Client: The target is a MaoC/PaaZ C-terminal domain-containing protein from Nocardia.

Target sequence: MTVRLGDLVNYAGVAGDPNPIHWSKAAAASVELESPVAQGMLMVGIGAGYVTSWTGDPGVVTGYAVRLTSPVSVPDSGATVEYTGKVKAVDPDRRTATIAITAQQDGKRIFGRAVAVIQCADR

Starting binder: MRLILLVKTKNKLVHRQLTKKEFEELLKNPKYKPLVQMQDKDGEITMVAGKYDKKTSIITYEINGKEYKVIVNDDGTVISPDGLQVQVFLFQ

In silico complex, binder last:
Amino acid sequence: MTVRLGDLVNYAGVAGDPNPIHWSKAAAASVELESPVAQGMLMVGIGAGYVTSWTGDPGVVTGYAVRLTSPVSVPDSGATVEYTGKVKAVDPDRRTATIAITAQQDGKRIFGRAVAVIQCADR
Amino acid sequence: MRLILLVKTKNKLVHRQLTKKEFEELLKNPKYKPLVQMQDKDGEITMVAGKYDKKTSIITYEINGKEYKVIVNDDGTVISPDGLQVQVFLFQ
């Protein structure tokens, strides 16, 4: 998954988040960041989108909780963030699965604990 | 605080704000479920599936057995009566 500055600008407008740290190099530099950083809620939302695309079901996620540990730096060349998921538990009676999600930029984890619960279809 | 549609294609990620009418049109397909996103005081970000009632324009969701509400305005802005700052996502 590649995130560019234009995506951060678009998300700021869509979500109504005017914090310039996400689109202004000067604002990022004023707090000692090398580049603008992606919104945390954007990166978590993309993680939920990853799970829905992984299952092919846009409504499959019923719960999802993420601890953010590192910001995603977004230089002019863009940021590549790698999402992976592993099934940690299955509840056959409730037909649910618990997915541990990992997100990394250049090998550095951006999530600490990240867990999604999905509702498995009867089929 | 807004209704947000996230569309992921092969190589592209697009976020769009939805009006209430657009949100309701998408929800006619029962496989779509709104996810209510919020951040707690410790910085943890949570998304929980909600249920939308077209008659009241209210999304209800539960955390630890307690019910919460999100009011959906015609223009696609949303209000949490509990004062929580929330976004509502649909994935396509």
């Amino acid at each position: 998954m590649t995130v560019r500055l234009g995506d951060l600008v678009n998300y700021a407008g869509v979500a109504g988040d005017p914090n310039p740290i996400h689109w202004s190099k000067a604002a990022a530099a004023s707090v000692e960041l090398e580049s603008p950083v992606a919104q945390g809620m954007l990166m978590v939302g993309i993680g939920a989108g990853y799970v829905t695309s992984w299952t092919g079901d846009p409504g499959v996620v019923t719960g999802y909780a993420v601890r953010l540990t590192s910001p995603v730096s977004v230089p002019d060349s863009g940021a590549t963030v790698e999402y992976t998921g592993k099934v940690k538990a299955v509840d056959p009676d409730r037909r649910t699965a618990t997915i541990a999600i990992t997100a990394q930029q250049d090998g550095k984890r951006i999530f600490g604990r990240a867990v999604a619960v999905i509702q498995c279809a009867d089929r | 605080m807004r209704l947000i549609l996230l569309v992921k294609t092969k190589n592209k990620l697009v976020h769009r704000q939805l009006t209430k009418k657009e949100f309701e049109e998408l929800l006619k397909n029962p496989k779509y479920k709104p996810l209510v996103q919020m951040q707690d005081k410790d910085g943890e970000i949570t998304m929980v599936a909600g249920k939308y009632d077209k008659k009241t324009s209210i999304i209800t969701y539960e955390i630890n057995g307690k019910e919460y509400k999100v009011i959906v305005n015609d223009d696609g802005t949303v209000i949490s009566p509990d004062g929580l700052q929330v976004q509502v996502f649909l994935f396509q």

Consultant: All structures and binding outcomes here are computed predictions, not measurements.

Client: The first candidate changes the binder's I to K at position 4 and Q to M at position 37. I4 rests on target Y11, V14 and A15, while Q37 hydrogen-bonds to target M41's backbone. Does this strengthen the binder's hold?

Consultant: No, predicted binding gets weaker, and no reliable bound structure emerges. A charge on a greasy patch or a lost hydrogen bond could be responsible. The starting design remains the running best.

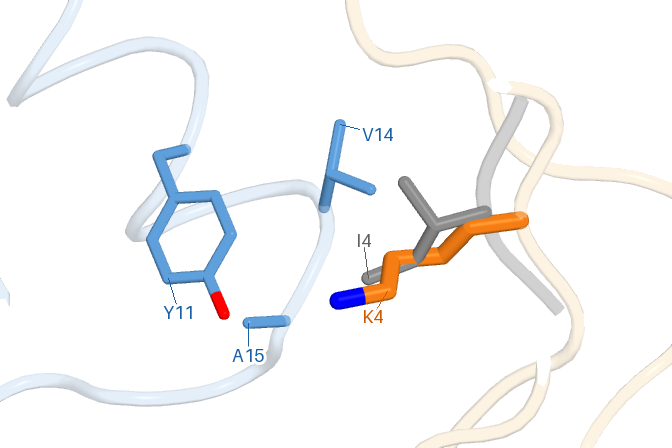
I to K at position 4 near target Y11, V14 and A15, with old side chains gray, new ones orange and target residues blue. Each close-up shows one of several predicted models, with close polar atoms joined by dashes; some don't hold up in repeat predictions, and the text doesn't count them.

Client: Say we make N to K at position 11 and Q to E at position 85, loop residues with no consistent target contact. Gain, loss, or no real change?

Consultant: No real change is predicted. Neither replacement engages the target, which probably explains it. Neither is kept.

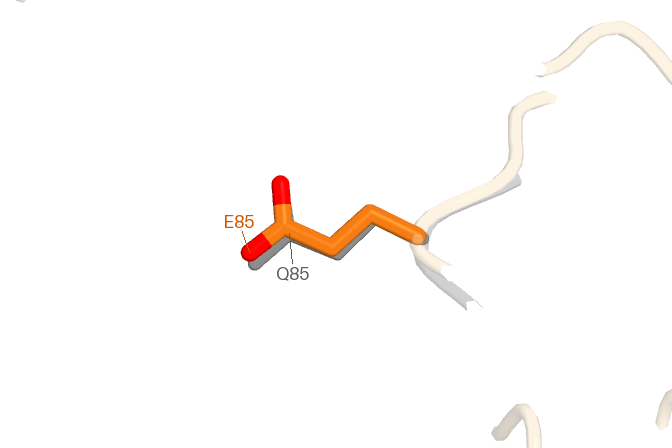
Q to E at position 85, with no target residue near enough to draw.

Client: Take R to I at position 2, I to R at position 4 and L to A at position 35. R2 hydrogen-bonds to the backbone of target G13 and V14, I4 covers target Y11, V14 and A15, and L35 touches target V61. What happens to predicted affinity?

Consultant: It falls. Binder I2 and A35 lose touch with the target, and the new arginine misses target Y11. Any of these losses could matter.

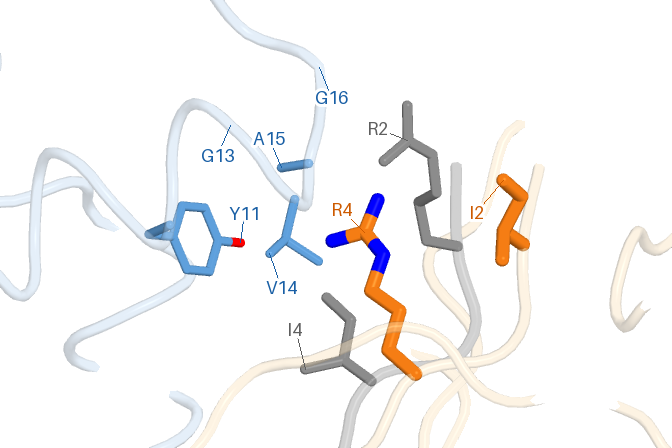
I to R at position 4 and R to I at position 2, near target Y11, V14 and A15.

Client: Verdict on A to S at position 49 and F to M at position 91? A49 pairs backbones with target T62, and F91 lies against target A48, G49 and T52.

Consultant: Beneficial, by prediction, making this the running best. Binder S49 hydrogen-bonds to the backbone of target G59 and V61, while M91 retains only target A48. The new polar bonds may help, but neither change is tested alone.

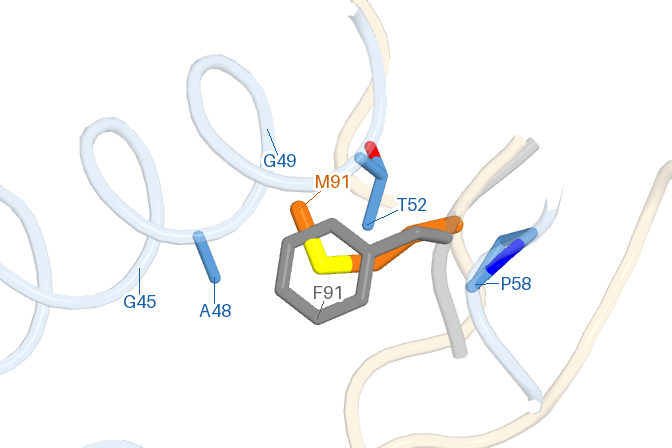
F to M at position 91, near target A48, G49 and T52.

Client: Consider L to N at position 13 and Q to W at position 37. L13 touches target M1 and I46, and Q37 bonds to target M41's backbone. Does this variant retain less affinity than the running best?

Consultant: Yes, it is predicted to retain less. Binder N13 bonds to target I46's backbone but leaves M1. W37 spreads over target M41, V44, A48 and Y64 without the hydrogen bond. Wider coverage apparently cannot offset the losses.

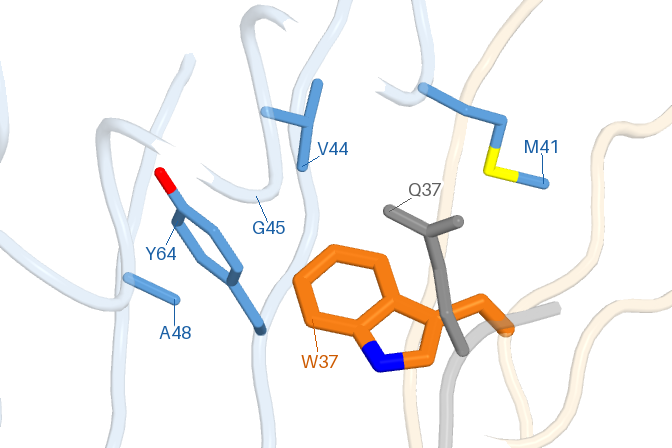
Q to W at position 37, near target M41, V44, A48 and Y64.

Client: Which direction does binding move with L to Y at position 6 and I to L at position 45? L6 meets target G45 and I46. I45 sits among target M41, V44 and L68, pairing backbones with V66.

Consultant: Downward, in the model. Binder Y6 loses target G45, while L45 keeps the old contacts and adds target G40. The ring may fit poorly against the helix, though leucine's different branching could also cost something.

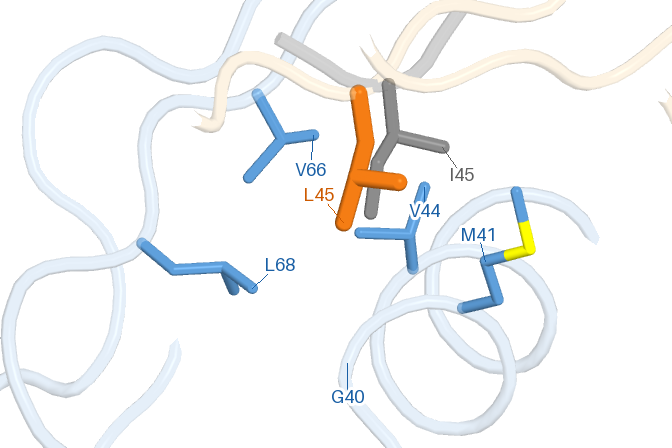
I to L at position 45, near target G40, M41, V44, V66 and L68.

Client: Does R to L at position 16, with I to L at position 45, strengthen binding? R16 only grazes target V14, and I45 sits by target M41, V44 and L68.

Consultant: No, predicted binding gets far weaker, with no dependable bound structure. The previous candidate still docks with L45, so removing R16 may contribute, although its slight contact doesn't explain why.

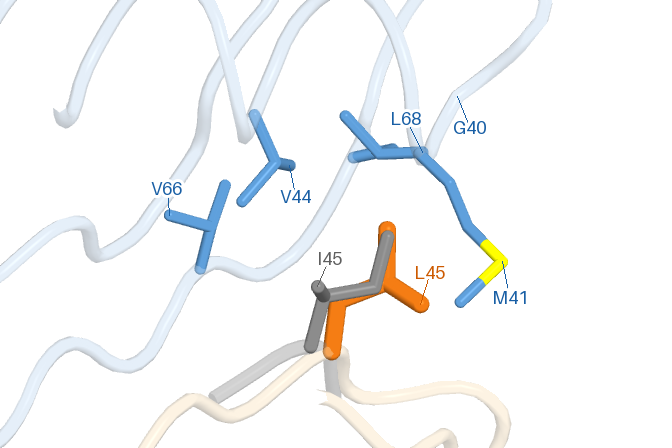
I to L at position 45, with target M41, V44 and L68 nearby.

Client: Say we make S to I at position 49 and F to Y at position 89. S49 bonds to the backbone of target G59 and V61, and F89 leans on target Y11. Gain, loss, or no real change?

Consultant: A predicted gain, and both enter the running best. Binder I49 rests on target T62, Y89 meets target G45, and binder K12 forms a salt bridge with target D7. Serine's hydrogen bonds seem dispensable, and the benefit may come from the binder settling differently.

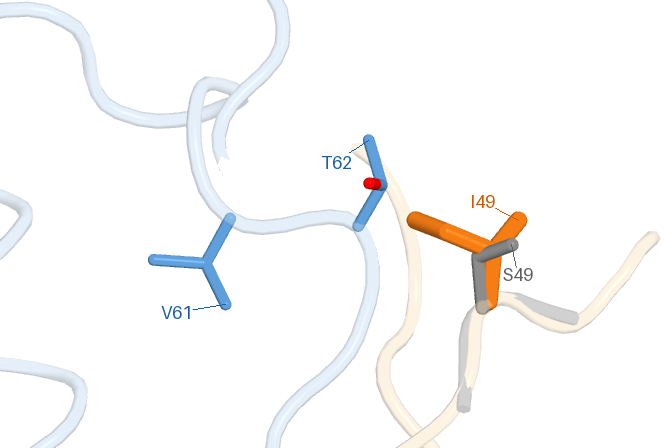
S to I at position 49 near target V61 and T62, with the old binder overlaid on the new pose.

Client: Describe predicted affinity after Q to L at position 37 and V to S at position 48. Q37 bonds to target M41's backbone, and V48 brushes target T62.

Consultant: It falls. Binder L37 touches target V44 instead, and S48 has no lasting contact. Leucine's side chain cannot hydrogen-bond, a plausible cost, and serine may also weaken the binder's strand.

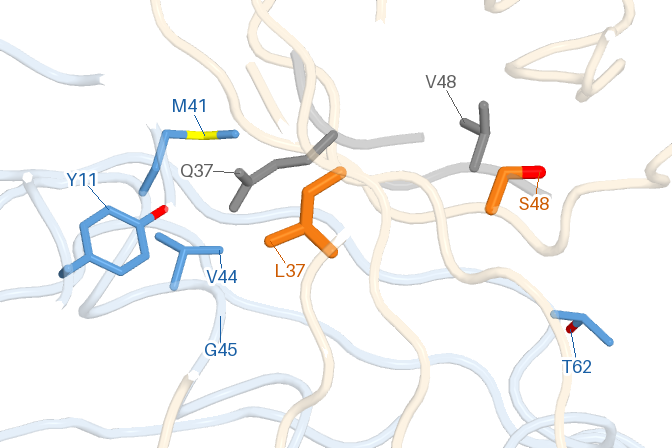
Q to L at position 37 and V to S at position 48, near target M41, V44 and T62.

Client: Verdict on M to V at position 47 and Q to E at position 85? M47 contacts target A48 and Y64, while Q85 skims target M41.

Consultant: Strongly detrimental, as modelled. Binder V47 keeps the backbone pairing with target Y64 but no longer reaches A48, and E85 makes no stable contact. Since E85 appears in an earlier neutral candidate, the shortened side chain at 47 is the likelier cause.

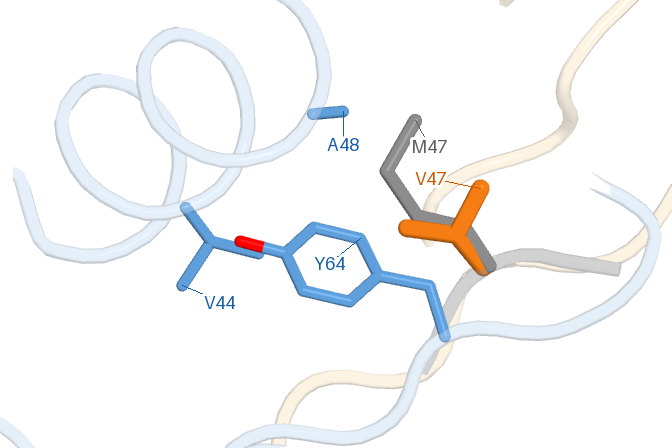
M to V at position 47, near target V44, A48 and Y64.

Client: Take H to A at position 15, Q to L at position 37 and M to V at position 47. H15 touches target N10, Y11 and L42, Q37 bonds to target M41, and M47 reaches target A48 and Y64. Is less affinity retained?

Consultant: Yes, less is predicted. Binder A15 keeps only its backbone bond to target N10, L37 lacks glutamine's hydrogen bond, and V47 again misses target A48. The last two echo earlier losses, so alanine's part is unclear.

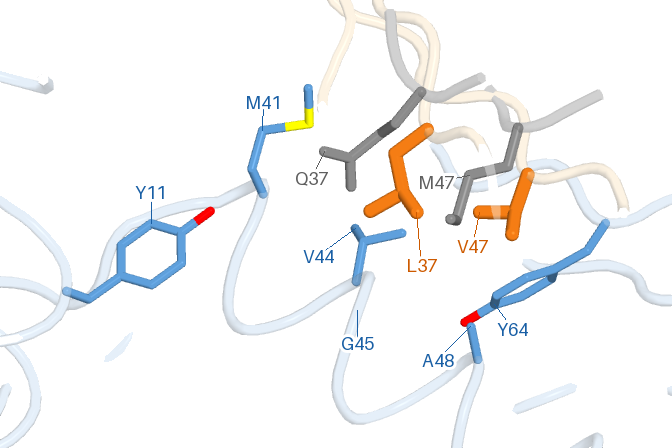
M to V at position 47 and Q to L at position 37, near target M41, V44, A48 and Y64.

Client: Which direction does binding move with L to Y at position 13 and H to A at position 15? L13 contacts target M1, I46 and G49, and H15 contacts target N10, Y11 and L42.

Consultant: Upward, in the prediction, giving a new running best. Binder Y13 keeps leucine's contacts and adds hydrogen bonds to the backbone of target G49 and Y50. Binder A15 still bonds to target N10 and touches V14. Glycine leaves a helix surface open, which may suit a flat ring, but the two changes share the credit.

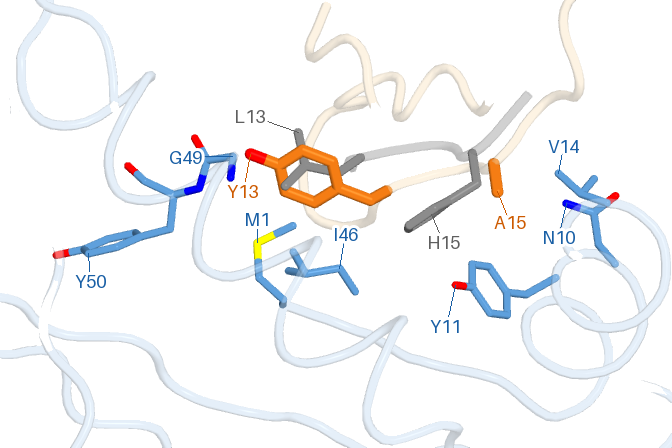
L to Y at position 13 and H to A at position 15, near target N10, V14, I46, G49 and Y50.

Client: Does L to Y at position 6, with E to Y at position 44, strengthen the hold? L6 sits on target G45, and E44 is at the fringe of target A65, V66 and R67.

Consultant: No, predicted binding gets much weaker. Binder Y6 reaches target Y11, L42 and G45, and Y44 lies on target V66 and R67. However, binder M47 loses target V44 and G45. Extra bulk may displace it, and removing an acid near target R67 may also hurt.

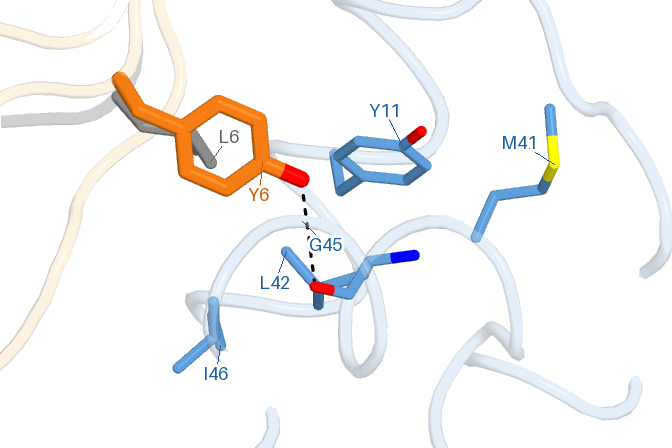
L to Y at position 6, near target Y11, L42 and G45.

Client: Say we make Y to S at position 13, V to F at position 14 and Y to K at position 89. Y13 contacts target M1, I46, G49 and Y50, V14 grazes target N10, and Y89 now hydrogen-bonds to target Y11 and M41. Gain, loss, or no real change?

Consultant: A large predicted loss. Binder S13 retains only target I46, F14 finds no regular partner, and K89 preserves tyrosine's hydrogen bonds. Losing the ring at 13 is a likely cause, though not an isolated one.

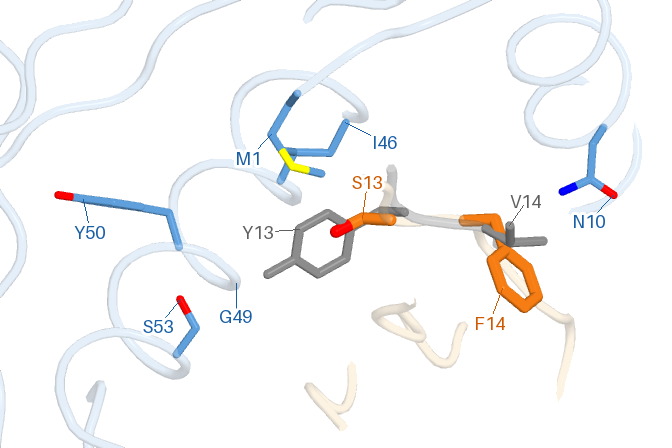
Y to S at position 13 and V to F at position 14, near target N10, I46, G49 and Y50.

Client: Take Y to W at position 13, E to D at position 44 and I to N at position 49. Y13 contacts target M1, I46, G49 and Y50, E44 just reaches target R67, and I49 pairs with target T62. How does predicted affinity respond?

Consultant: It rises, and all three join the running best. Binder W13 covers target I46 and G49, D44 forms a salt bridge with target R67, and N49 adds a bond to target V61's backbone. Tyrosine's hydrogen bonds are gone, suggesting that a broad ring is what matters at 13.

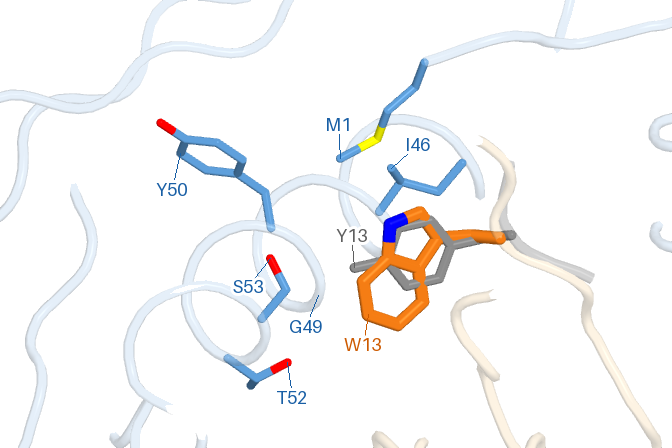
Y to W at position 13, near target I46, G49 and Y50.

Client: Verdict on R to E at position 2 and I to F at position 4? Both old residues rest on target V14 and A15, and I4 also on Y11.

Consultant: Highly detrimental, by prediction. Binder E2 makes only glancing contact, and F4 loses target A15. This patch may prefer a compact hydrophobic group, though the charge reversal could matter as much.

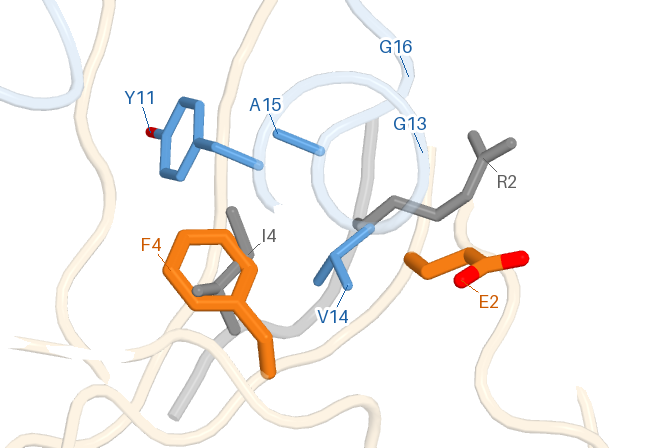
I to F at position 4 and R to E at position 2, near target Y11, V14 and A15.

Client: Consider A to Q at position 15 and M to Y at position 38. A15 touches target N10, Y11 and V14, while M38 brushes target M41. Is less affinity retained?

Consultant: Yes, far less is predicted. Binder Q15 trades target V14 for L42, Y38 stays peripheral, and binder N11 loses its backbone pairing with target T2. Added bulk may shift the strand, but the contacts don't clearly explain so large a drop.

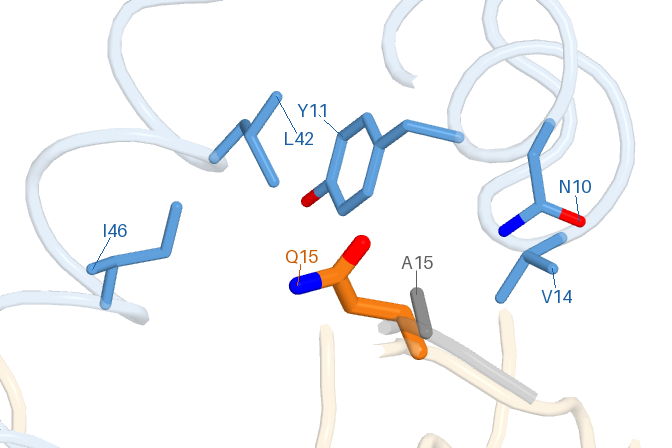
A to Q at position 15, near target N10, Y11, V14 and L42.

Client: Which design comes out best, and what does this target want?

Consultant: The best carries W13, A15, D44, N49, Y89 and M91, and is predicted to bind far better than the start, with a confidently modelled interface.

Final binder: MRLILLVKTKNKWVARQLTKKEFEELLKNPKYKPLVQMQDKDGDITMVNGKYDKKTSIITYEINGKEYKVIVNDDGTVISPDGLQVQVYLMQ

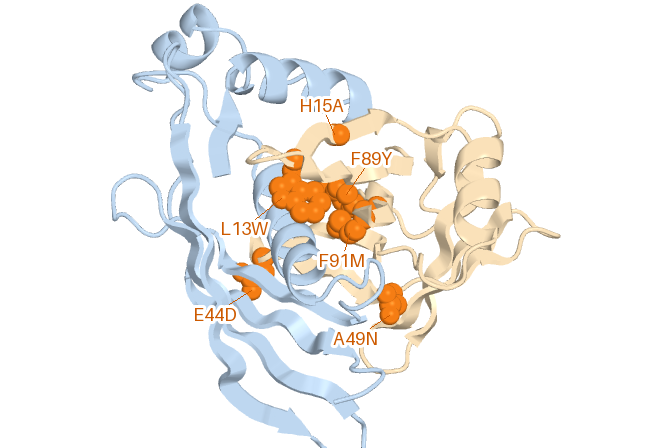
The final complex, with the target pale blue, the binder pale orange and side chains that differ from the start as orange spheres.

Consultant: The predictions favor a binder strand pairing with target T62, Y64 and V66. Along it, they favor I45 against target M41, V44 and L68, a long M47 reaching target A48, and an acidic D44 beside target R67. Binder position 49 accepts varied side chains, with asparagine adding a hydrogen bond.

Over the target's helices, they favor an aromatic residue at binder position 13, a small one at 15, and aliphatic I4 and L6, with R2 retained. Binder Q37 and Y89 supply hydrogen bonds to target M41's backbone.

They disfavor charge or a ring at binder position 4, tyrosine at 6 or 44, small polar residues at 13, hydrophobic replacements at 37, leucine at 16 or 45, and valine at 47. Because every candidate combines changes, each of these preferences is an inference.